Scientist: A tryptophan flanked by prolines stands out in a loop of our target, a DinB family protein from Paenibacillus.

The target is: MKKTIISQMLSSLNMLQDAIHNCPNELWDHQEHENKYWHIVYHALFFTHLYLGPNANEFPKWKKARNEYQFMGPVPWPPHHTPKIDEKYSKEDLNEYLELIRQEVPIRINQDDLDANSGFDWLPFSRMELHLHSIRHIQHHTGQLIERLRNFGIKRNRWIIN

The starting binder, a nanobody, is: QVQLVESGGGLVQAGDSLRVSCAGSGFKFRGYYLGWFRQAPGKEREFVASITPSGETYYADSVRGRFTISRDNAESMMYLQMNSLKPEDTAVYYCAAEWSLIDGGGPRGYKQYWGQGTQVTVSS

Colleague: The structures and binding effects we discuss are a prediction model's presumably reasonable guesses, not measurements. Numbering runs sequentially along each chain, without an antibody scheme. Each candidate makes one swap in the current lead, initially this nanobody, and only improvements carry forward.

Scientist: I'm tempted to drop Y58V from the panel. Would I miss a better binder?

Colleague: No, drop it; predicted binding declines. In CDR2, Y58 rests against the target's P79 and H81, whereas valine yields no reliable pose. Aromatic rings stack well on proline and histidine, and valine probably cannot replace that surface.

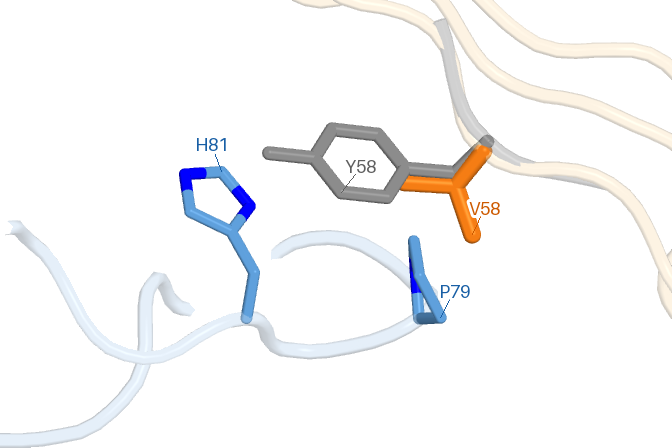
Y58V overlaid on the earlier pose, with the old side chain gray, the new one orange, and target P79 and H81 blue. Dashes in these pictures mark polar contacts in a single prediction; some don't hold up in repeat predictions, and the text doesn't count them.

Scientist: Does A97I improve recognition of the target?

Colleague: No, predicted recognition worsens. A97 in CDR3 only grazes the target's W77, that loop tryptophan, and with isoleucine the binder's placement becomes uncertain. The extra bulk may crowd the space around the ring.

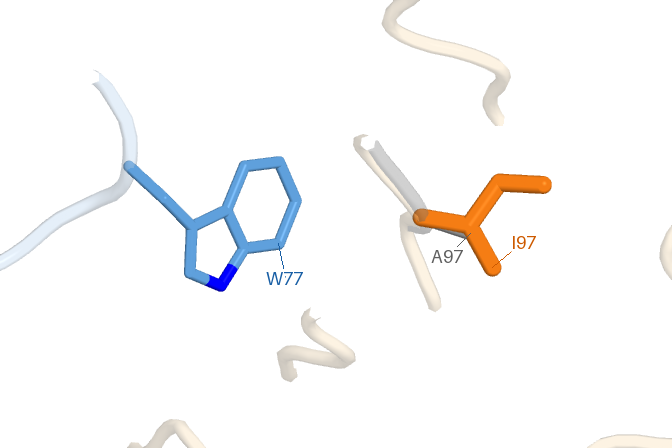
A97I overlaid on the earlier pose, beside target W77.

Scientist: If G35Y were the only difference from the current lead, would binding stay the same?

Colleague: No, it is predicted to decrease. G35 in CDR1 also brushes target W77, and no convincing complex emerges with tyrosine. Having no side chain, glycine may leave room that the tryptophan needs.

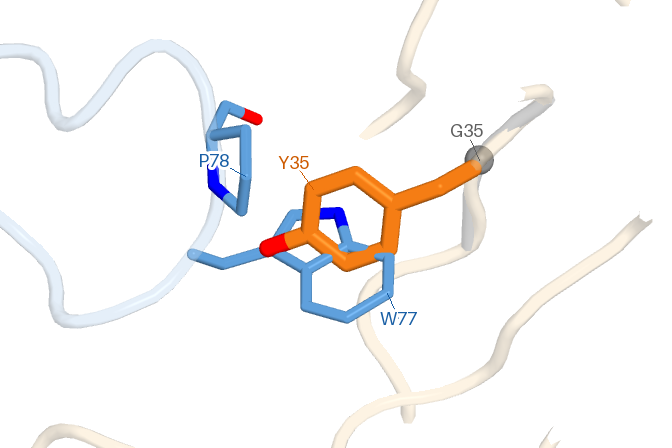
G35Y overlaid on the earlier pose, with target W77 and P78.

Scientist: Will Y33H let the binder engage more strongly?

Colleague: No, less strongly, by prediction. Y33 in CDR1 hydrogen-bonds to the target's E68 and lies against its F71, V75 and W77. Histidine gives no dependable pose; being smaller and more polar, it probably cannot do both jobs.

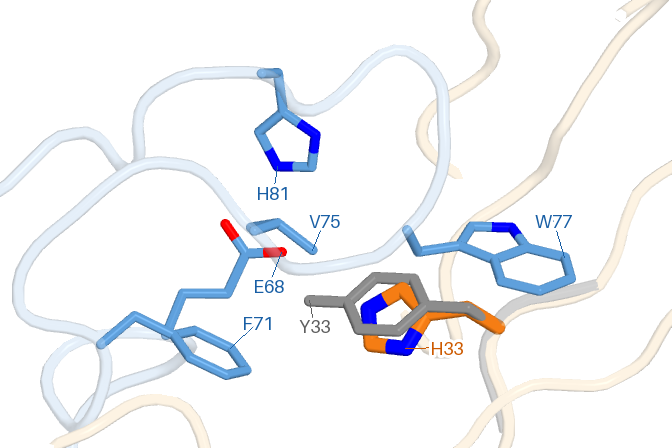
Y33H overlaid on the earlier pose, among target E68, F71, V75 and W77.

Scientist: How does L101N compare with the current lead in affinity?

Colleague: Its predicted affinity falls short. L101 in CDR3 nestles against the target's helical F46 and L50 and loop residue F59. With asparagine the docking is unresolved, plausibly because a polar amide suits that oily patch poorly.

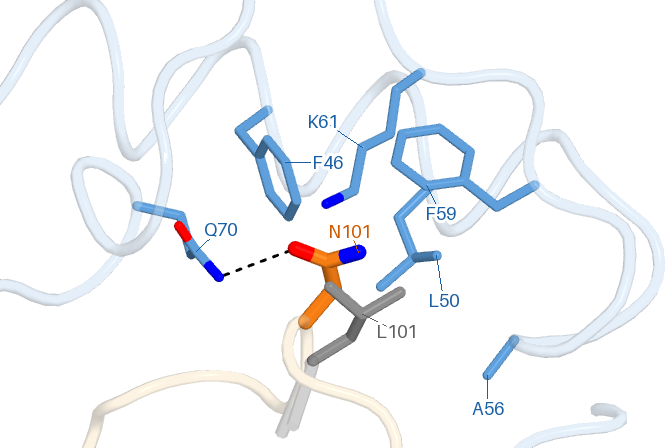
L101N with target F46, L50, A56 and F59.

Scientist: Would dropping L101V mean missing a better binder?

Colleague: No, computed binding declines. Valine is hydrophobic, but this candidate cannot be placed with confidence. One carbon shorter, it may not span target F46, L50 and F59 as leucine does.

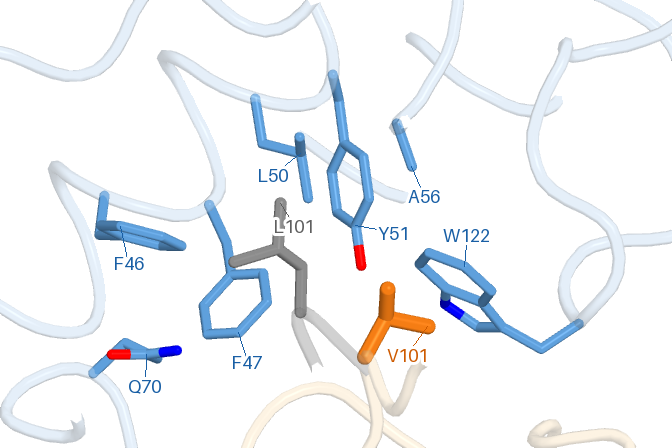
L101V overlaid on the earlier pose, near target F46, F47 and L50.

Scientist: Does Y58R confer better recognition?

Colleague: No, modelled recognition worsens. Tyrosine's contacts with target P79 and H81 give way to an uncertain arrangement. Arginine has a flat tip, but its charge and flexibility seem a poor substitute for the ring.

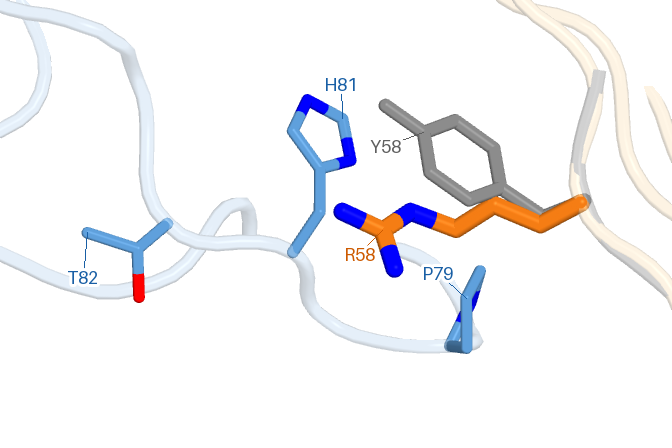
Y58R overlaid on the earlier pose, with target P79, H81 and T82.

Scientist: With L101I as the only difference, would binding remain the same?

Colleague: No, it is expected to decrease. Leucine fits against target F46, L50 and F59, yet its isomer finds no trustworthy pose. Their size and hydrophobicity are alike, so the position of the branch probably matters.

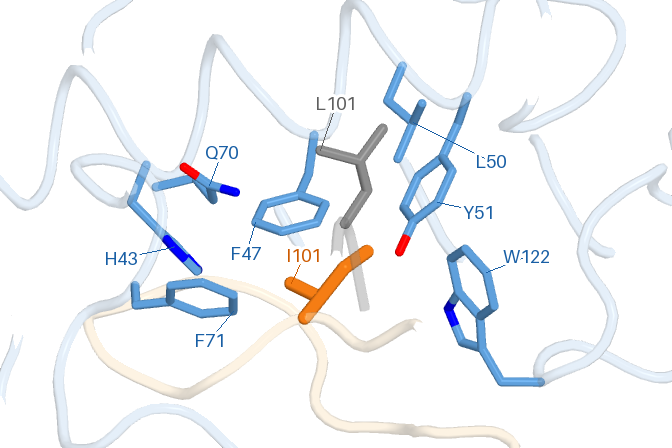
L101I overlaid on the earlier pose, near target F47, L50, Y51 and F71.

Scientist: Will Y58L make the binder engage more strongly?

Colleague: No, predicted engagement weakens. No clear binding mode replaces the one with tyrosine against target P79 and H81. Hydrophobic bulk apparently isn't enough without a flat aromatic face.

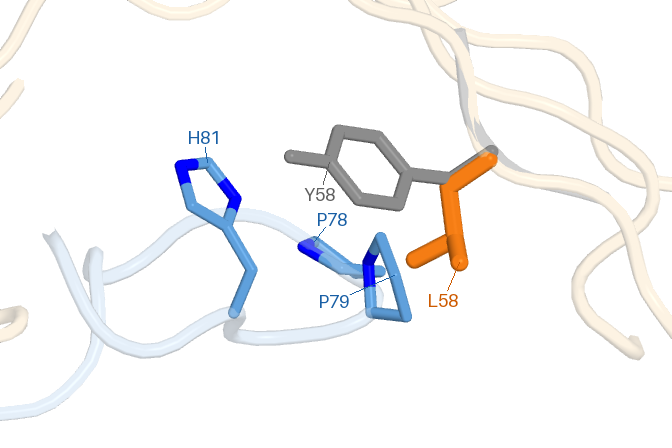
Y58L overlaid on the earlier pose, with target P78, P79 and H81.

Scientist: I'd like to know how L101Y compares with the current lead in affinity.

Colleague: It falls short in the prediction. Leucine's fit with target F46, L50 and F59 has no reliable counterpart with tyrosine. Even among aromatic neighbours, a longer, rigid side chain ending in a hydroxyl may be hard to accommodate.

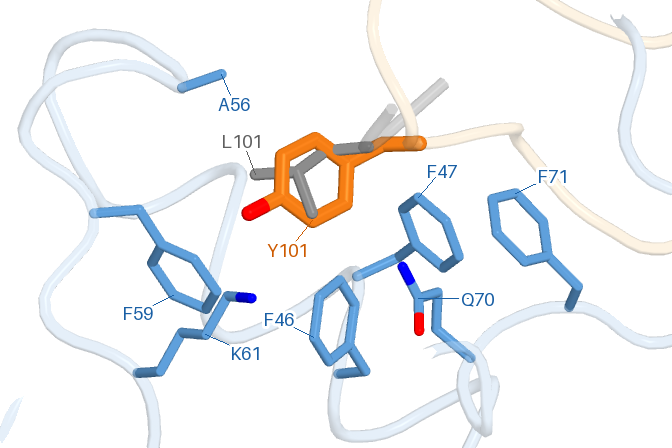
L101Y among target F46, F47, F59 and F71.

Scientist: I'm inclined to drop Y32D. Would I lose a better binder?

Colleague: No, predicted binding declines. Y32 in CDR1 only skims target N57, so its contacts don't explain why aspartate leaves the pose in doubt. Perhaps the ring supports the binder's own loops.

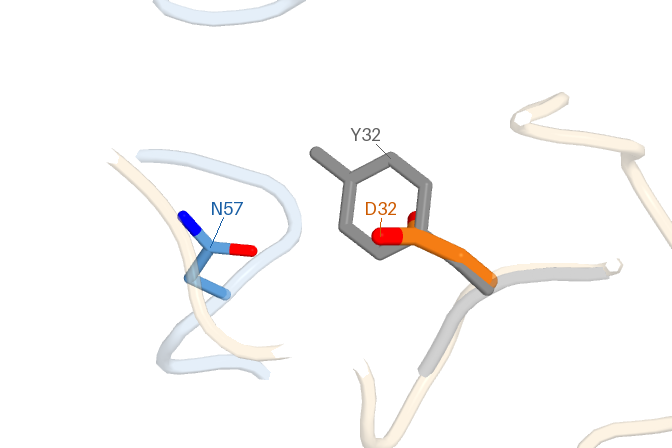
Y32D overlaid on the earlier pose, beside target N57.

Scientist: Does S54K improve recognition?

Colleague: No, computed recognition worsens. S54 in CDR2 makes marginal contact with target N67, and the lysine candidate has no settled placement. A long, positive side chain may be unwelcome, though so slight a contact tells us little.

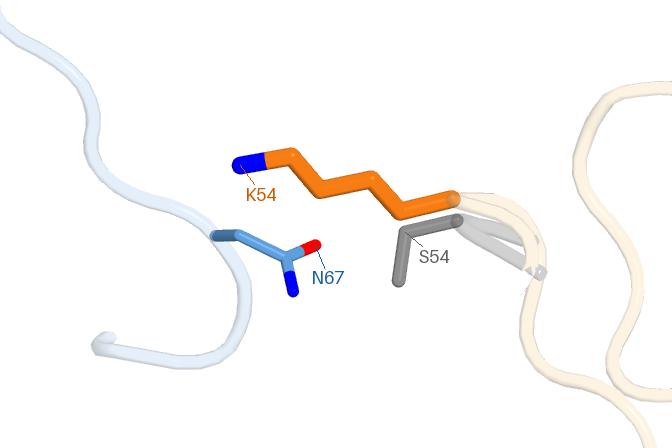
S54K beside target N67.

Scientist: If Y58K were the only swap, would binding stay the same?

Colleague: No, it is predicted to decrease. Where tyrosine lies against target P79 and H81, lysine gives no credible complex. Both aliphatic and positively charged replacements fare worse here, which points to the missing aromatic ring as the shared cause.

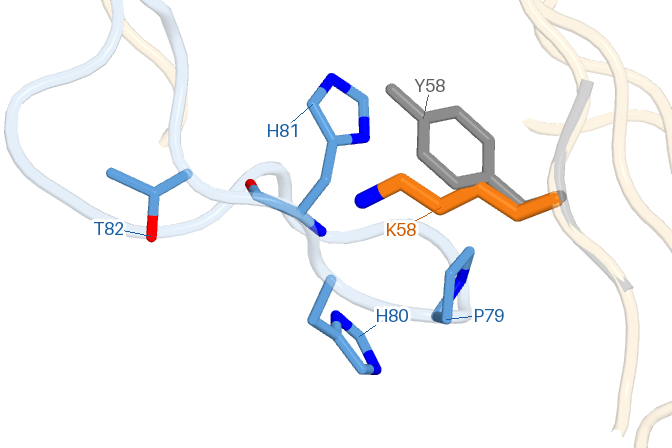
Y58K overlaid on the earlier pose, with target P79, H80, H81 and T82.

Scientist: Will K111E let the binder engage more strongly?

Colleague: No, it is expected to engage less strongly. K111 in CDR3 has no persistent target contact in the current lead, yet glutamate makes the complex uncertain. Repulsion from nearby target D121 is possible, but the contacts don't establish it.

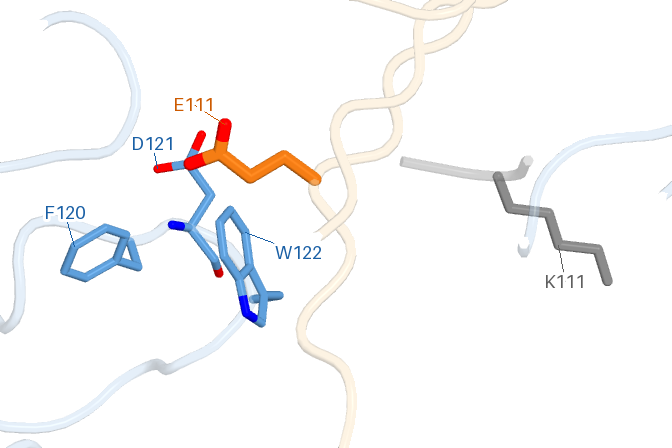
K111E overlaid on the earlier pose, with target F120, D121 and W122.

Scientist: How does G109N compare with the current lead in affinity?

Colleague: It outperforms it in the prediction and becomes the current lead. G109 in CDR3 makes no lasting contact with the target, while asparagine just grazes target W122. Elsewhere, the binder's Y33 now also rests against target E68. So light a touch hardly explains the gain; replacing a flexible glycine may steady the loop.

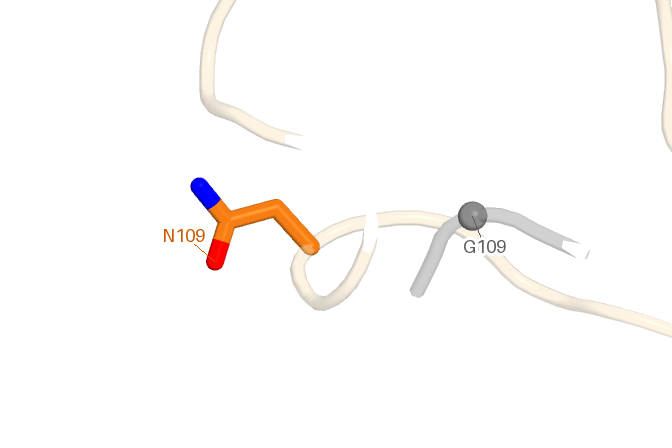
G109N with the old binder overlaid on the new pose and no target residue close enough to draw.

Scientist: I'm tempted to drop W99N. Would that mean missing a better binder?

Colleague: Yes, keep it; it is predicted to bind far better, and it joins G109N in the current lead. W99 in CDR3 lies against target A56 and W122. Asparagine keeps the W122 contact, and the binder's L101 now reaches A56, although Y33 loses its added packing against target E68. The bulky tryptophan may be an obstacle whose removal lets leucine settle more fully into its hydrophobic patch.

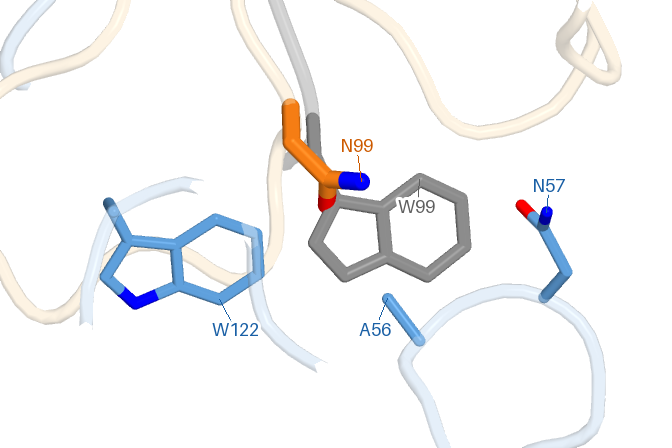
W99N with target A56, N57 and W122.

Scientist: Does S54D confer improved recognition?

Colleague: No, predicted recognition is about the same, so the serine stays. In the current lead, S54 hydrogen-bonds to target N67. Aspartate keeps that bond and adds some surface contact with the same residue, without evident benefit. Either short, polar side chain seems adequate.

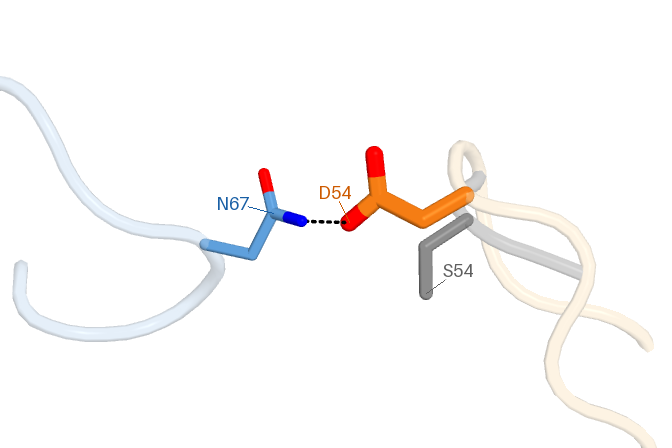
S54D beside target N67.

Scientist: Which design comes out best overall?

Colleague: The one carrying G109N and W99N. It is predicted to bind far better than the starting nanobody, and its interface is modelled with confidence.

Its sequence is: QVQLVESGGGLVQAGDSLRVSCAGSGFKFRGYYLGWFRQAPGKEREFVASITPSGETYYADSVRGRFTISRDNAESMMYLQMNSLKPEDTAVYYCAAENSLIDGGGPRNYKQYWGQGTQVTVSS

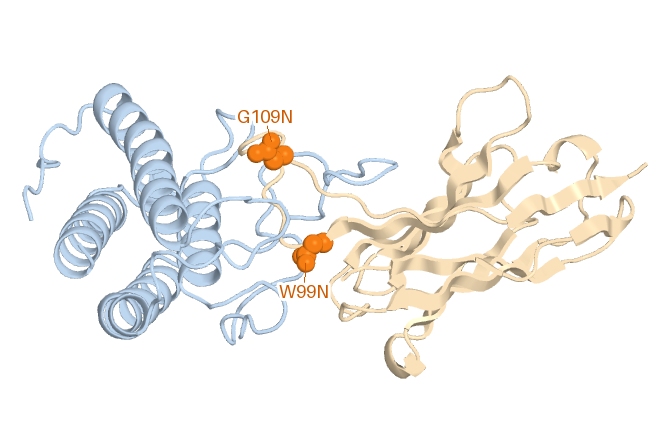
The whole final complex, with the target pale blue, the binder pale orange, and the changed side chains N99 and N109 as orange spheres.

Scientist: So what does this target want from a binder?

Colleague: The predictions favor an aromatic cradle for the target's tryptophan and proline loop. The binder's Y33, F37, A96, E98 and Q112 surround target W77, while its framework F37 and F47, together with Y58, cover target P78, P79 and H81. Keep tyrosine at 33 and 58, and small residues at 35 and 97, where bulk probably crowds the tryptophan.

They also favor leucine at binder position 101, against target F46, L50, A56, F59 and W122. Asparagine is much preferred to tryptophan at 99, and asparagine at 109 helps too, perhaps indirectly. Polar contacts complete the modelled interface: binder Y33, S54, D103 and Y113 hydrogen-bond to target E68, N67, H137 and D121 respectively, and binder E56 forms a salt bridge with target K84, though it also sits near the like-charged E68.

The predictions argue against polar, beta-branched or oversized replacements at binder position 101, aliphatic or positive ones at 58, and histidine at 33. Aspartate at 32, lysine at 54 and glutamate at 111 are also disfavored, so a position with little target contact is not necessarily free to change.